# Refining a minibinder against phosphoribosylglycinamide formyltransferase 1

The target is phosphoribosylglycinamide formyltransferase 1: MAATLPKLIIFASGTKDGGGSGFEKLVEAQKEGVLKAEIVAVVSNWPEGGVAQRAARLEIPFEHLGAPYISEKYLAILEKYGAEWVSLSGWLKLVPVSDPHKDPPTPGLDPKRSINIHPGPLPRFGGGGMYGKKVHEAVWAAFEEEKGKEGAVKGSGPTMHFVTAEYDEGPAFFHVTAPLEEGDGPEGVAKKVNELEHKWQAWATNLVVNGEIAWDGKDKKSLRVPEGYQFLPPQH

The starting binder is: MSDEDDEDDEDFEEIEEEMAEEFALQMEFARKKPNWEAEIEDLSRQFRYFLGPEIAEKVIKAFDEKYEGE

Backbone model:
């Protein structure tokens, strides 16, 4: 008797004409058996944009989500597709997440079952308008400014974390870097980070949706990872 | 086709204008709730964190001015 696979929904903004390469890599990983999950749909804020075009080609159900970005809409989409897990993969819109510290808990996505991939080191290159190319510009500027200093930025790469109502409450569970080099510029940083995202996102997602990485949704210290796991971000 | 370039290097000013409009829409929706004062405060805090202060404060200022005296 085959076990049912965890049901995963992907949110990916893309653009009017492109984007969604992370979504496509997750679908490829599912087909190759690296990601042991059922991708039930992909969501974009563009009704007929690049993500929608990729979804059609990949034969993945597509859902449009537009403003306002409120919990009722998110939850209705999850119910429609029977989604148990959420992966934000280049999703550039505010996500309402349930706050279990409130009584009653606020409505929104489940902080135990919702993850994001951020295109840079956290916490330093997060928050404060750090989205898209702005992350890579900030990392590059720091690399240039801090050369030769102790603790200087020497690399960049994606960080994956659980998503919560309060910023920095969701534990980061995956980070890798590639070294930065003279002449990379923000675009070179972006390319290196994107390659690492494509290489690692599905693998780390698989650990989460299959229970090898988990937390209780409230306390960062509850985060558990596999024995010998080497991909936790540095604490500092 | 390059994976990173799939998203196109669109005009960032246009993207930020869209975000500001969506921000304003979400604040208007929150304003209609019975507990709107708490909702607006929470939403404003999240927007300042998520989108950064430049975009967030522009929208919050316009919203506050629209509802000044209410």
């Amino acid at each position: 008797m085959a076990a049912t696979l965890p049901k995963l929904i992907i949110f990916a903004s893309g653009t009017k004409d492109g984007g969604g390469s992370g979504f496509e890599k997750l679908v490829e990983a599912q087909k190759e058996g690296v990601l042991k999950a059922e991708i039930v749909a992909v969501v974009s804020n563009w009704p007929e944009g690049g993500v929608a075009q990729r979804a059609a080609r990949l034969e993945i159900p597509f859902e449009h989500l537009g403003a306002p970005y409120i919990s009722e809409k998110y939850l209705a989409i999850l119910e429609k597709y029977g989604a148990e897990w959420v992966s934000l993969s280049g999703w550039l819109k505010l996500v309402p997440v349930s706050d279990p510290h409130k009584d009653p808990p606020t409505p929104g996505l489940d902080p135990k079952r919702s993850i994001n991939i951020h295109p840079g080191p956290l916490p330093r290159f997060g928050g404060g308008g750090m989205y898209g190319k702005k992350v890579h510009e900030a990392v590059w500027a720091a690399f240039e400014e801090e050369k030769g200093k102790e603790g200087a930025v020497k690399g960049s790469g994606p960080t994956m974390h659980f998503v919560t109502a309060e910023y920095d409450e969701g534990p980061a569970f995956f980070h890798v870097t590639a070294p930065l080099e003279e002449g990379d510029g923000p675009e070179g940083v972006a390319k290196k980070v994107n390659e690492l995202e494509h290489k690692w996102q599905a693998w780390a997602t698989n650990l989460v949706v299959n229970g090898e990485i988990a937390w209780d949704g409230k306390d960062k210290k509850s985060l558990r990872v596999p024995e010998g796991y080497q991909f936790l971000p540095p604490q500092h | 086709m390059s994976d990173e370039d799939d998203e196109d290097d669109e005009d960032f000013e246009e993207i930020e204008e869209e975000m500001a409009e969506e921000f304003a829409l979400q604040m208007e929706f929150a304003r209609k709730k019975p507990n709107w004062e708490a909702e607006i405060e929470d939403l404003s805090r999240q927007f300042r964190y998520f989108l950064g202060p430049e975009i967030a404060e522009k929208v919050i200022k316009a919203f506050d001015e629209k509802y000044e005296g209410e």

All structures and binding effects here are computed predictions, not measurements.

## The first helix and flanking loops

We try E22R/L25Q/G52K, and modelled binding drops sharply. In the baseline, the best design so far, binder E22 forms a salt bridge with target K93 and a hydrogen bond with target Y69. Binder L25 rests against target A67, and binder G52 grazes target G128 and G129. The variant has no reliable pose, but arginine facing a lysine is a plausible liability.

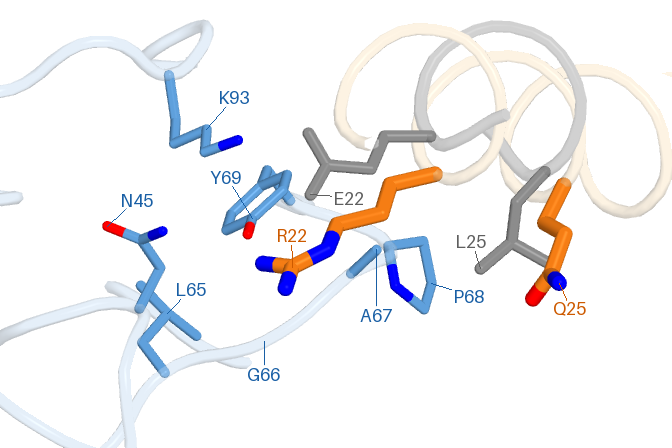
E22R and L25Q overlaid on the baseline pose near target A67, Y69 and K93, with old side chains gray, new ones orange and target residues blue. Here and below, any dashes link polar atoms that lie close in one sampled model; the description keeps to bonds found in a majority of the models.

It seems that E4A/E22R/L25M, placed in the baseline, is highly unfavorable to predicted binding. The charge reversal beside target K93 recurs, and alanine cannot make binder E4's hydrogen bond to target N194. With the pose again uncertain, no single substitution can be blamed.

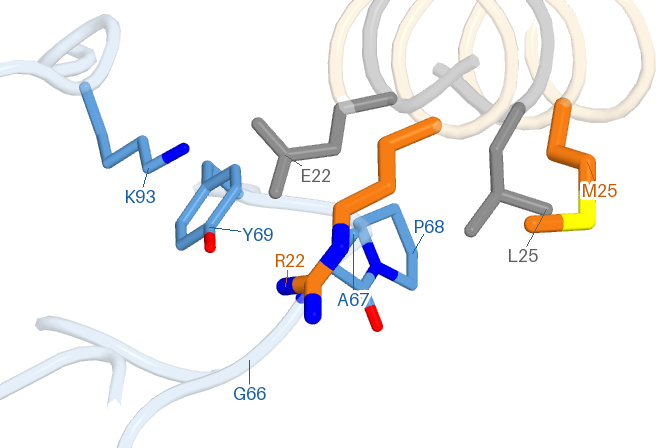
E22R and L25M overlaid on the baseline pose near target A67, Y69 and K93.

If you make E7Q/Q46V/G52A, computed binding goes far down. Binder E7 lies against target G19 and hydrogen-bonds through its backbone to target T15, while binder Q46 only brushes target L94. These modest contacts do not explain the loss of a dependable pose, though the loop may need glycine's flexibility at binder position 52.

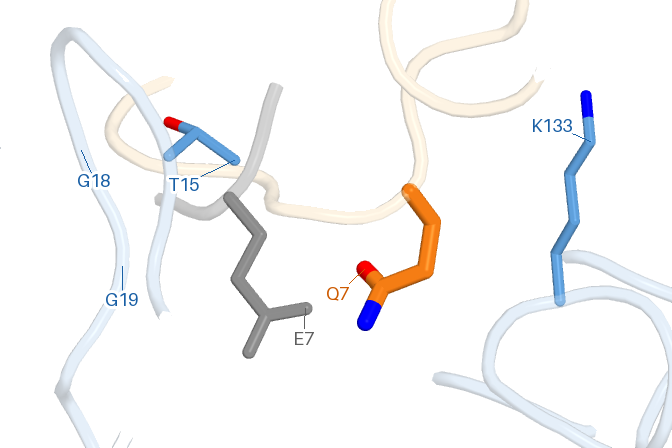
E7Q overlaid on the baseline pose near target T15, G19 and K133.

## Charged contacts and the N-terminal loop

The E16V/R45Y change seems to hurt predicted binding. Binder E16 pairs with target K134, and binder R45 with target E166. Neither replacement can form a salt bridge, which may be why the model cannot settle on a pose.

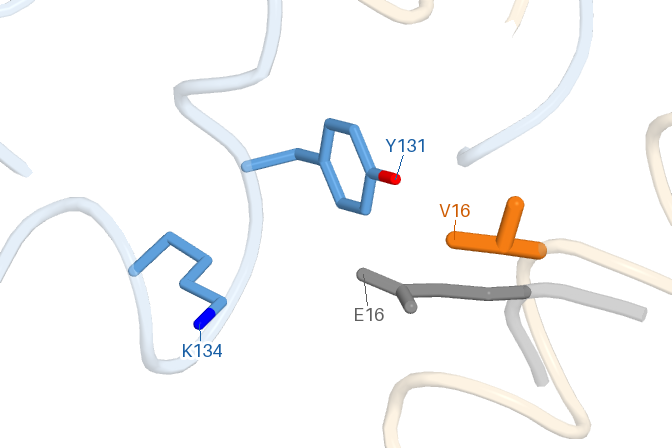
E16V beside target Y131 and K134.

After D3Q/E10D, the binder likely binds as before. Binder position 3 gains a backbone hydrogen bond to target N194, and position 10 loses its faint touch on target K16. Elsewhere, binder M1 meets target L92, while binder D6 loses target G19 and R54. The gains and losses may cancel, and the baseline stays.

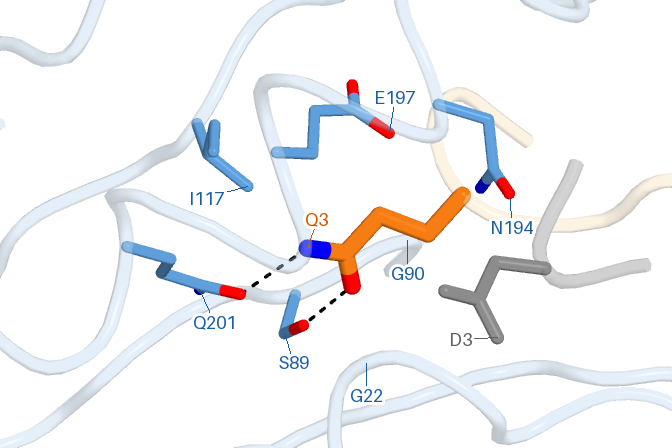
D3Q near target N194 and E197, with the old binder overlaid on the new pose.

Introducing E10S/R45Q/I55V keeps predicted affinity about level, so it is not adopted. The binder gives up its salt bridge to target E166 and its slight contact with target K16, while binder F23 gains target L94. Binder position 55 has no lasting contact before or after. The R45 bridge appears dispensable here, which casts more suspicion on E16V, or the added tyrosine, in the fourth step.

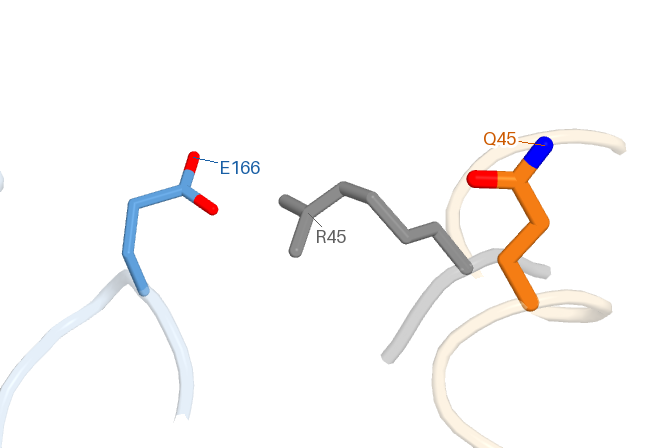
R45Q beside target E166.

## Helix faces near target Y69, L94 and K134

We try E16K/E22I/Q46N, and binding falls steeply, per the model, with no trustworthy pose. The binder loses the acids that pair with target K134 and K93, and the new lysine could repel target K134. Binder position 46 has little contact to lose.

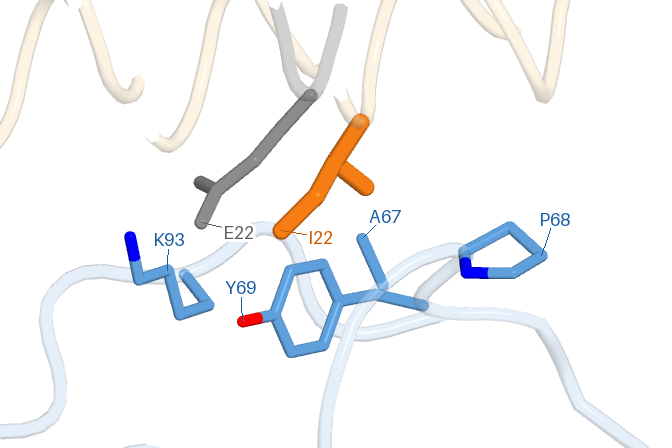
E22I overlaid on the baseline pose near target A67, Y69 and K93.

E16Q/Q26K/F47M appears strongly unfavorable to modelled binding. It neutralizes the partner of target K134 and replaces binder Q26, which packs against target Y69 and hydrogen-bonds to its backbone. Binder F47 has no steady target contact but could support the fold. The pose is unresolved, yet every removal of binder E16 has now accompanied a decline, suggesting its charge matters.

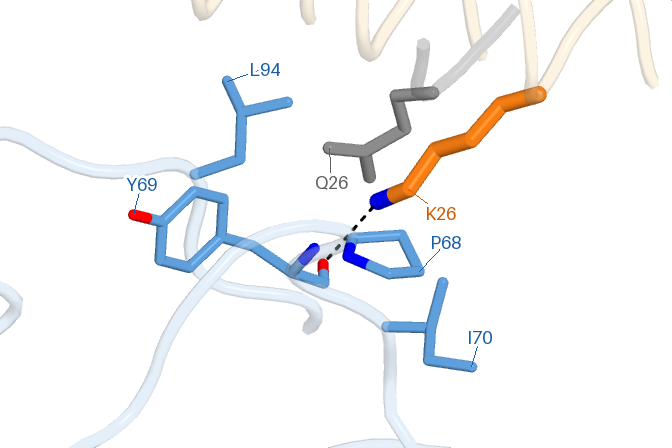
Q26K beside target P68, Y69, I70 and L94.

If you make L25Y/F29Y/Q46L, predicted binding goes down substantially. Binder L25 and F29 cover target A67 and I70, respectively, and binder Q46 skims target L94. Tyrosine may be too bulky at position 25, but without a credible pose that remains a guess.

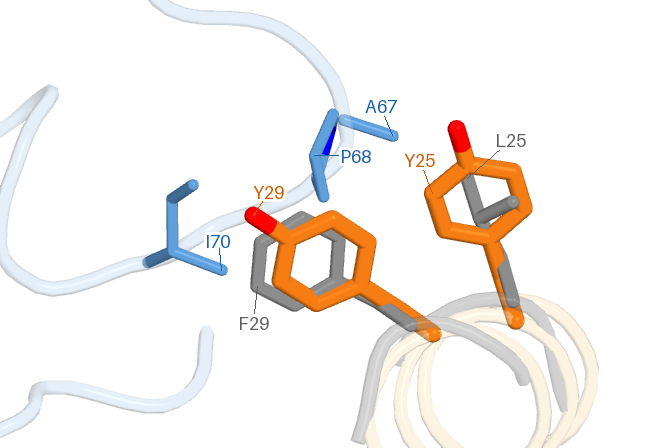
F29Y and L25Y beside target A67, P68 and I70.

The D3Y/F50D/G52T change seems to hurt badly in the model, leaving the pose uncertain. Binder D3 and G52 have little target contact, whereas binder F50 nestles against target L92, K93 and L94. Burying aspartate there would probably be costly, since it must shed water against a largely nonpolar patch. The starting design remains the baseline.

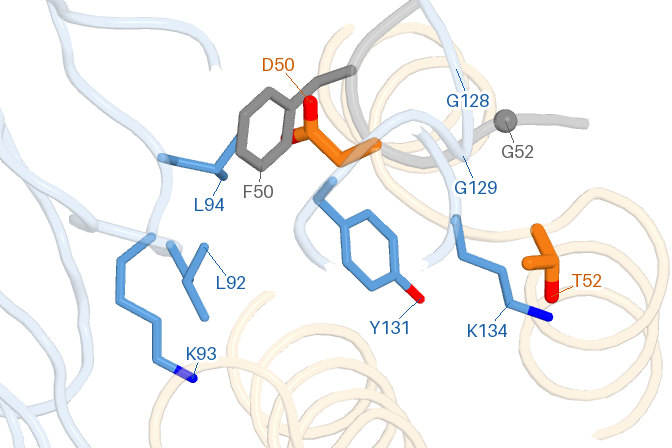
F50D and G52T near target L92, K93, L94, G128 and G129.

After E22D/F29Y/Q46R, the binder likely binds much tighter, and this variant becomes the baseline. The pose shifts. Binder D22 keeps the negative charge and packs against target Y69, though without the K93 salt bridge. Binder Y29 retains target I70 and adds a hydrogen bond to target E72, while binder R46 only grazes target L94 and A165.

Elsewhere, binder Y49 gains a hydrogen bond to target D168, binder D6 loses its contacts with target G19 and R54, and binder Q26 packs less against target Y69. The gain belongs to the set, especially as F29Y also appeared in a much poorer variant.

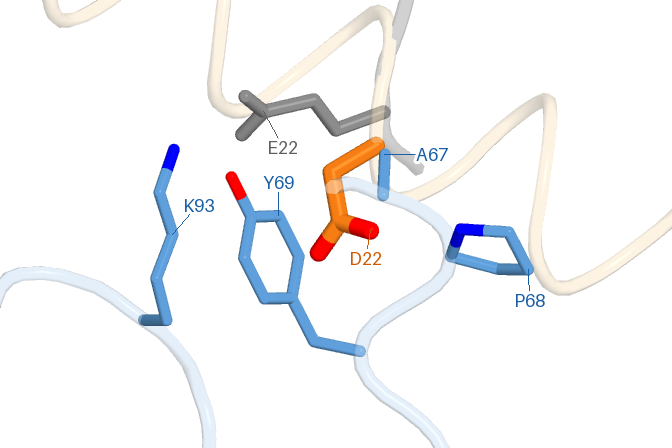
E22D beside target A67, Y69 and K93.

## The patch around target L94 and the N-terminal loop

Introducing D5G/F50L raises predicted affinity, and both substitutions carry forward. Glycine gives up binder D5's marginal contacts. Binder L50 keeps target L94 and reaches Y167, relinquishing L92, K93 and a backbone hydrogen bond to G129. Binder D22 now forms a salt bridge with target K93, and binder D3 hydrogen-bonds to target S21, although binder Y29 loses its bond to target E72. A smaller hydrophobic residue may let the helices seat better, but glycine's flexibility could also contribute.

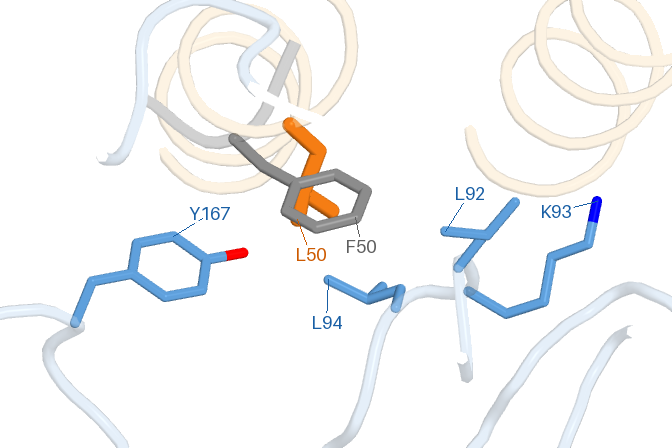
F50L beside target L92, K93, L94 and Y167.

We try Q26N/L50Q, and computed binding drops. The shorter binder N26 still bonds to the backbone of target Y69 but no longer reaches L94. Binder Q50 trades packing on target L94 and Y167 for hydrogen bonds to the backbones of L92 and G129. Polar contacts seem a poor exchange for covering this patch, although a hydrogen bond to target N45, another to S21 and a salt bridge to E166 also disappear.

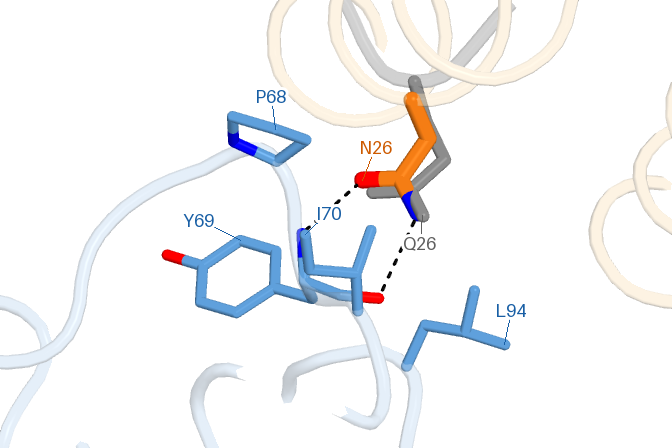
Q26N beside target P68, Y69, I70 and L94.

It seems that D3N/F12E/Q26I is very unfavorable to predicted binding, and the baseline stands. The pose shifts, and binder N3 loses aspartate's hold on target G19, G20 and S21. Binder F12 packs against target Y131, K133 and K134, whereas glutamate retains only K134. Binder I26 touches target Y69 and L94 but lacks glutamine's hydrogen bond. Any of these losses could contribute.

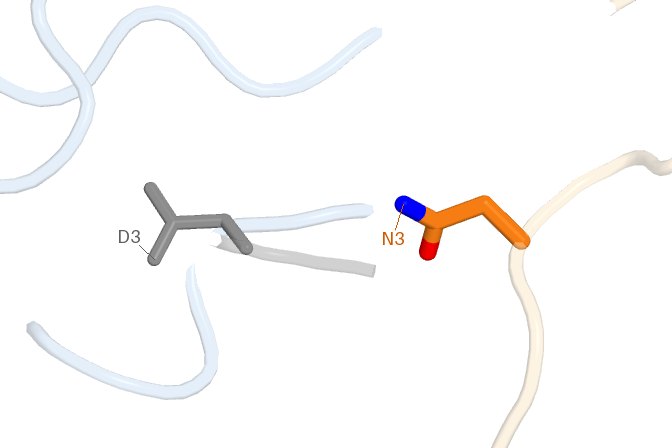
D3N, with the old binder overlaid on the new pose and no target residue close enough to draw.

If you make E4L/D6F/L25I, modelled binding goes up, and the substitutions are kept. Binder position 4 exchanges a salt bridge with target R54 for packing against N194. Binder position 6, previously without a stable contact, now sets a ring against target K133, H136, P186, E187 and A190. Binder I25 keeps target A67 and adds P68. The newly buried surface plausibly outweighs the lost polar contacts, though no substitution is tested alone.

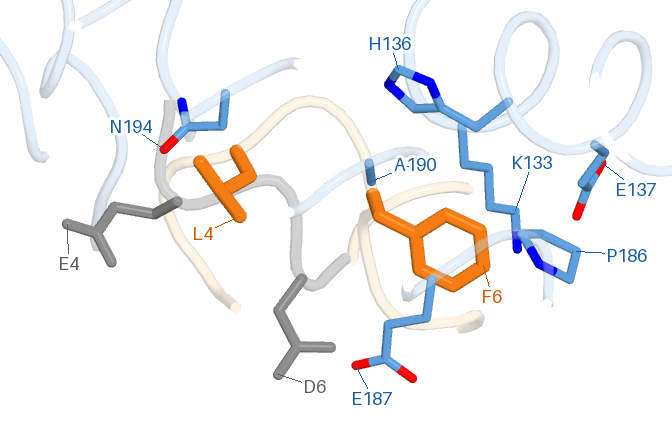
D6F and E4L near target K133, H136, P186, A190 and N194, with the old binder overlaid on the new pose.

## The interface as a whole

The best design combines E4L/D5G/D6F/E22D/L25I/F29Y/Q46R/F50L and is predicted to bind far better than the start, with a confidently modelled interface.

Its sequence is: MSDLGFEDDEDFEEIEEEMAEDFAIQMEYARKKPNWEAEIEDLSRRFRYLLGPEIAEKVIKAFDEKYEGE

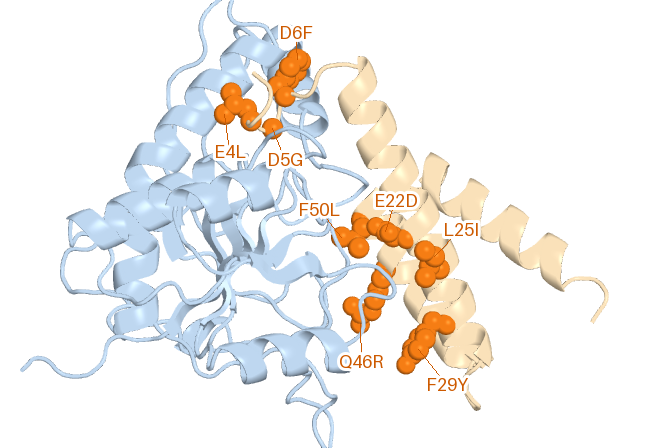
The final complex, with the target pale blue, the binder pale orange and side chains that differ from the start as orange spheres.

The predictions favor nonpolar side chains at several binder positions: L4 against target N194, F6 against H136, P186 and A190, F12 against Y131, I25 against A67 and P68, and L50 against L94 and Y167. Binder Y29 covers target P68 and I70, while the unvaried binder Y49 packs against target Y167 and hydrogen-bonds to G128, G129 and D168.

Around these, the predictions favor acids at binder positions 16 and 22, facing target K134 and K93. Binder Q26 has the reach to touch target L94 while bonding to the Y69 backbone, and binder R46 ultimately pairs with target E166.

They argue against removing or reversing those two acids, placing polar residues at binder positions 12 or 50, and replacing binder Q26 or G52. Because every substitution is tested alongside others, these are trends across variants rather than isolated effects.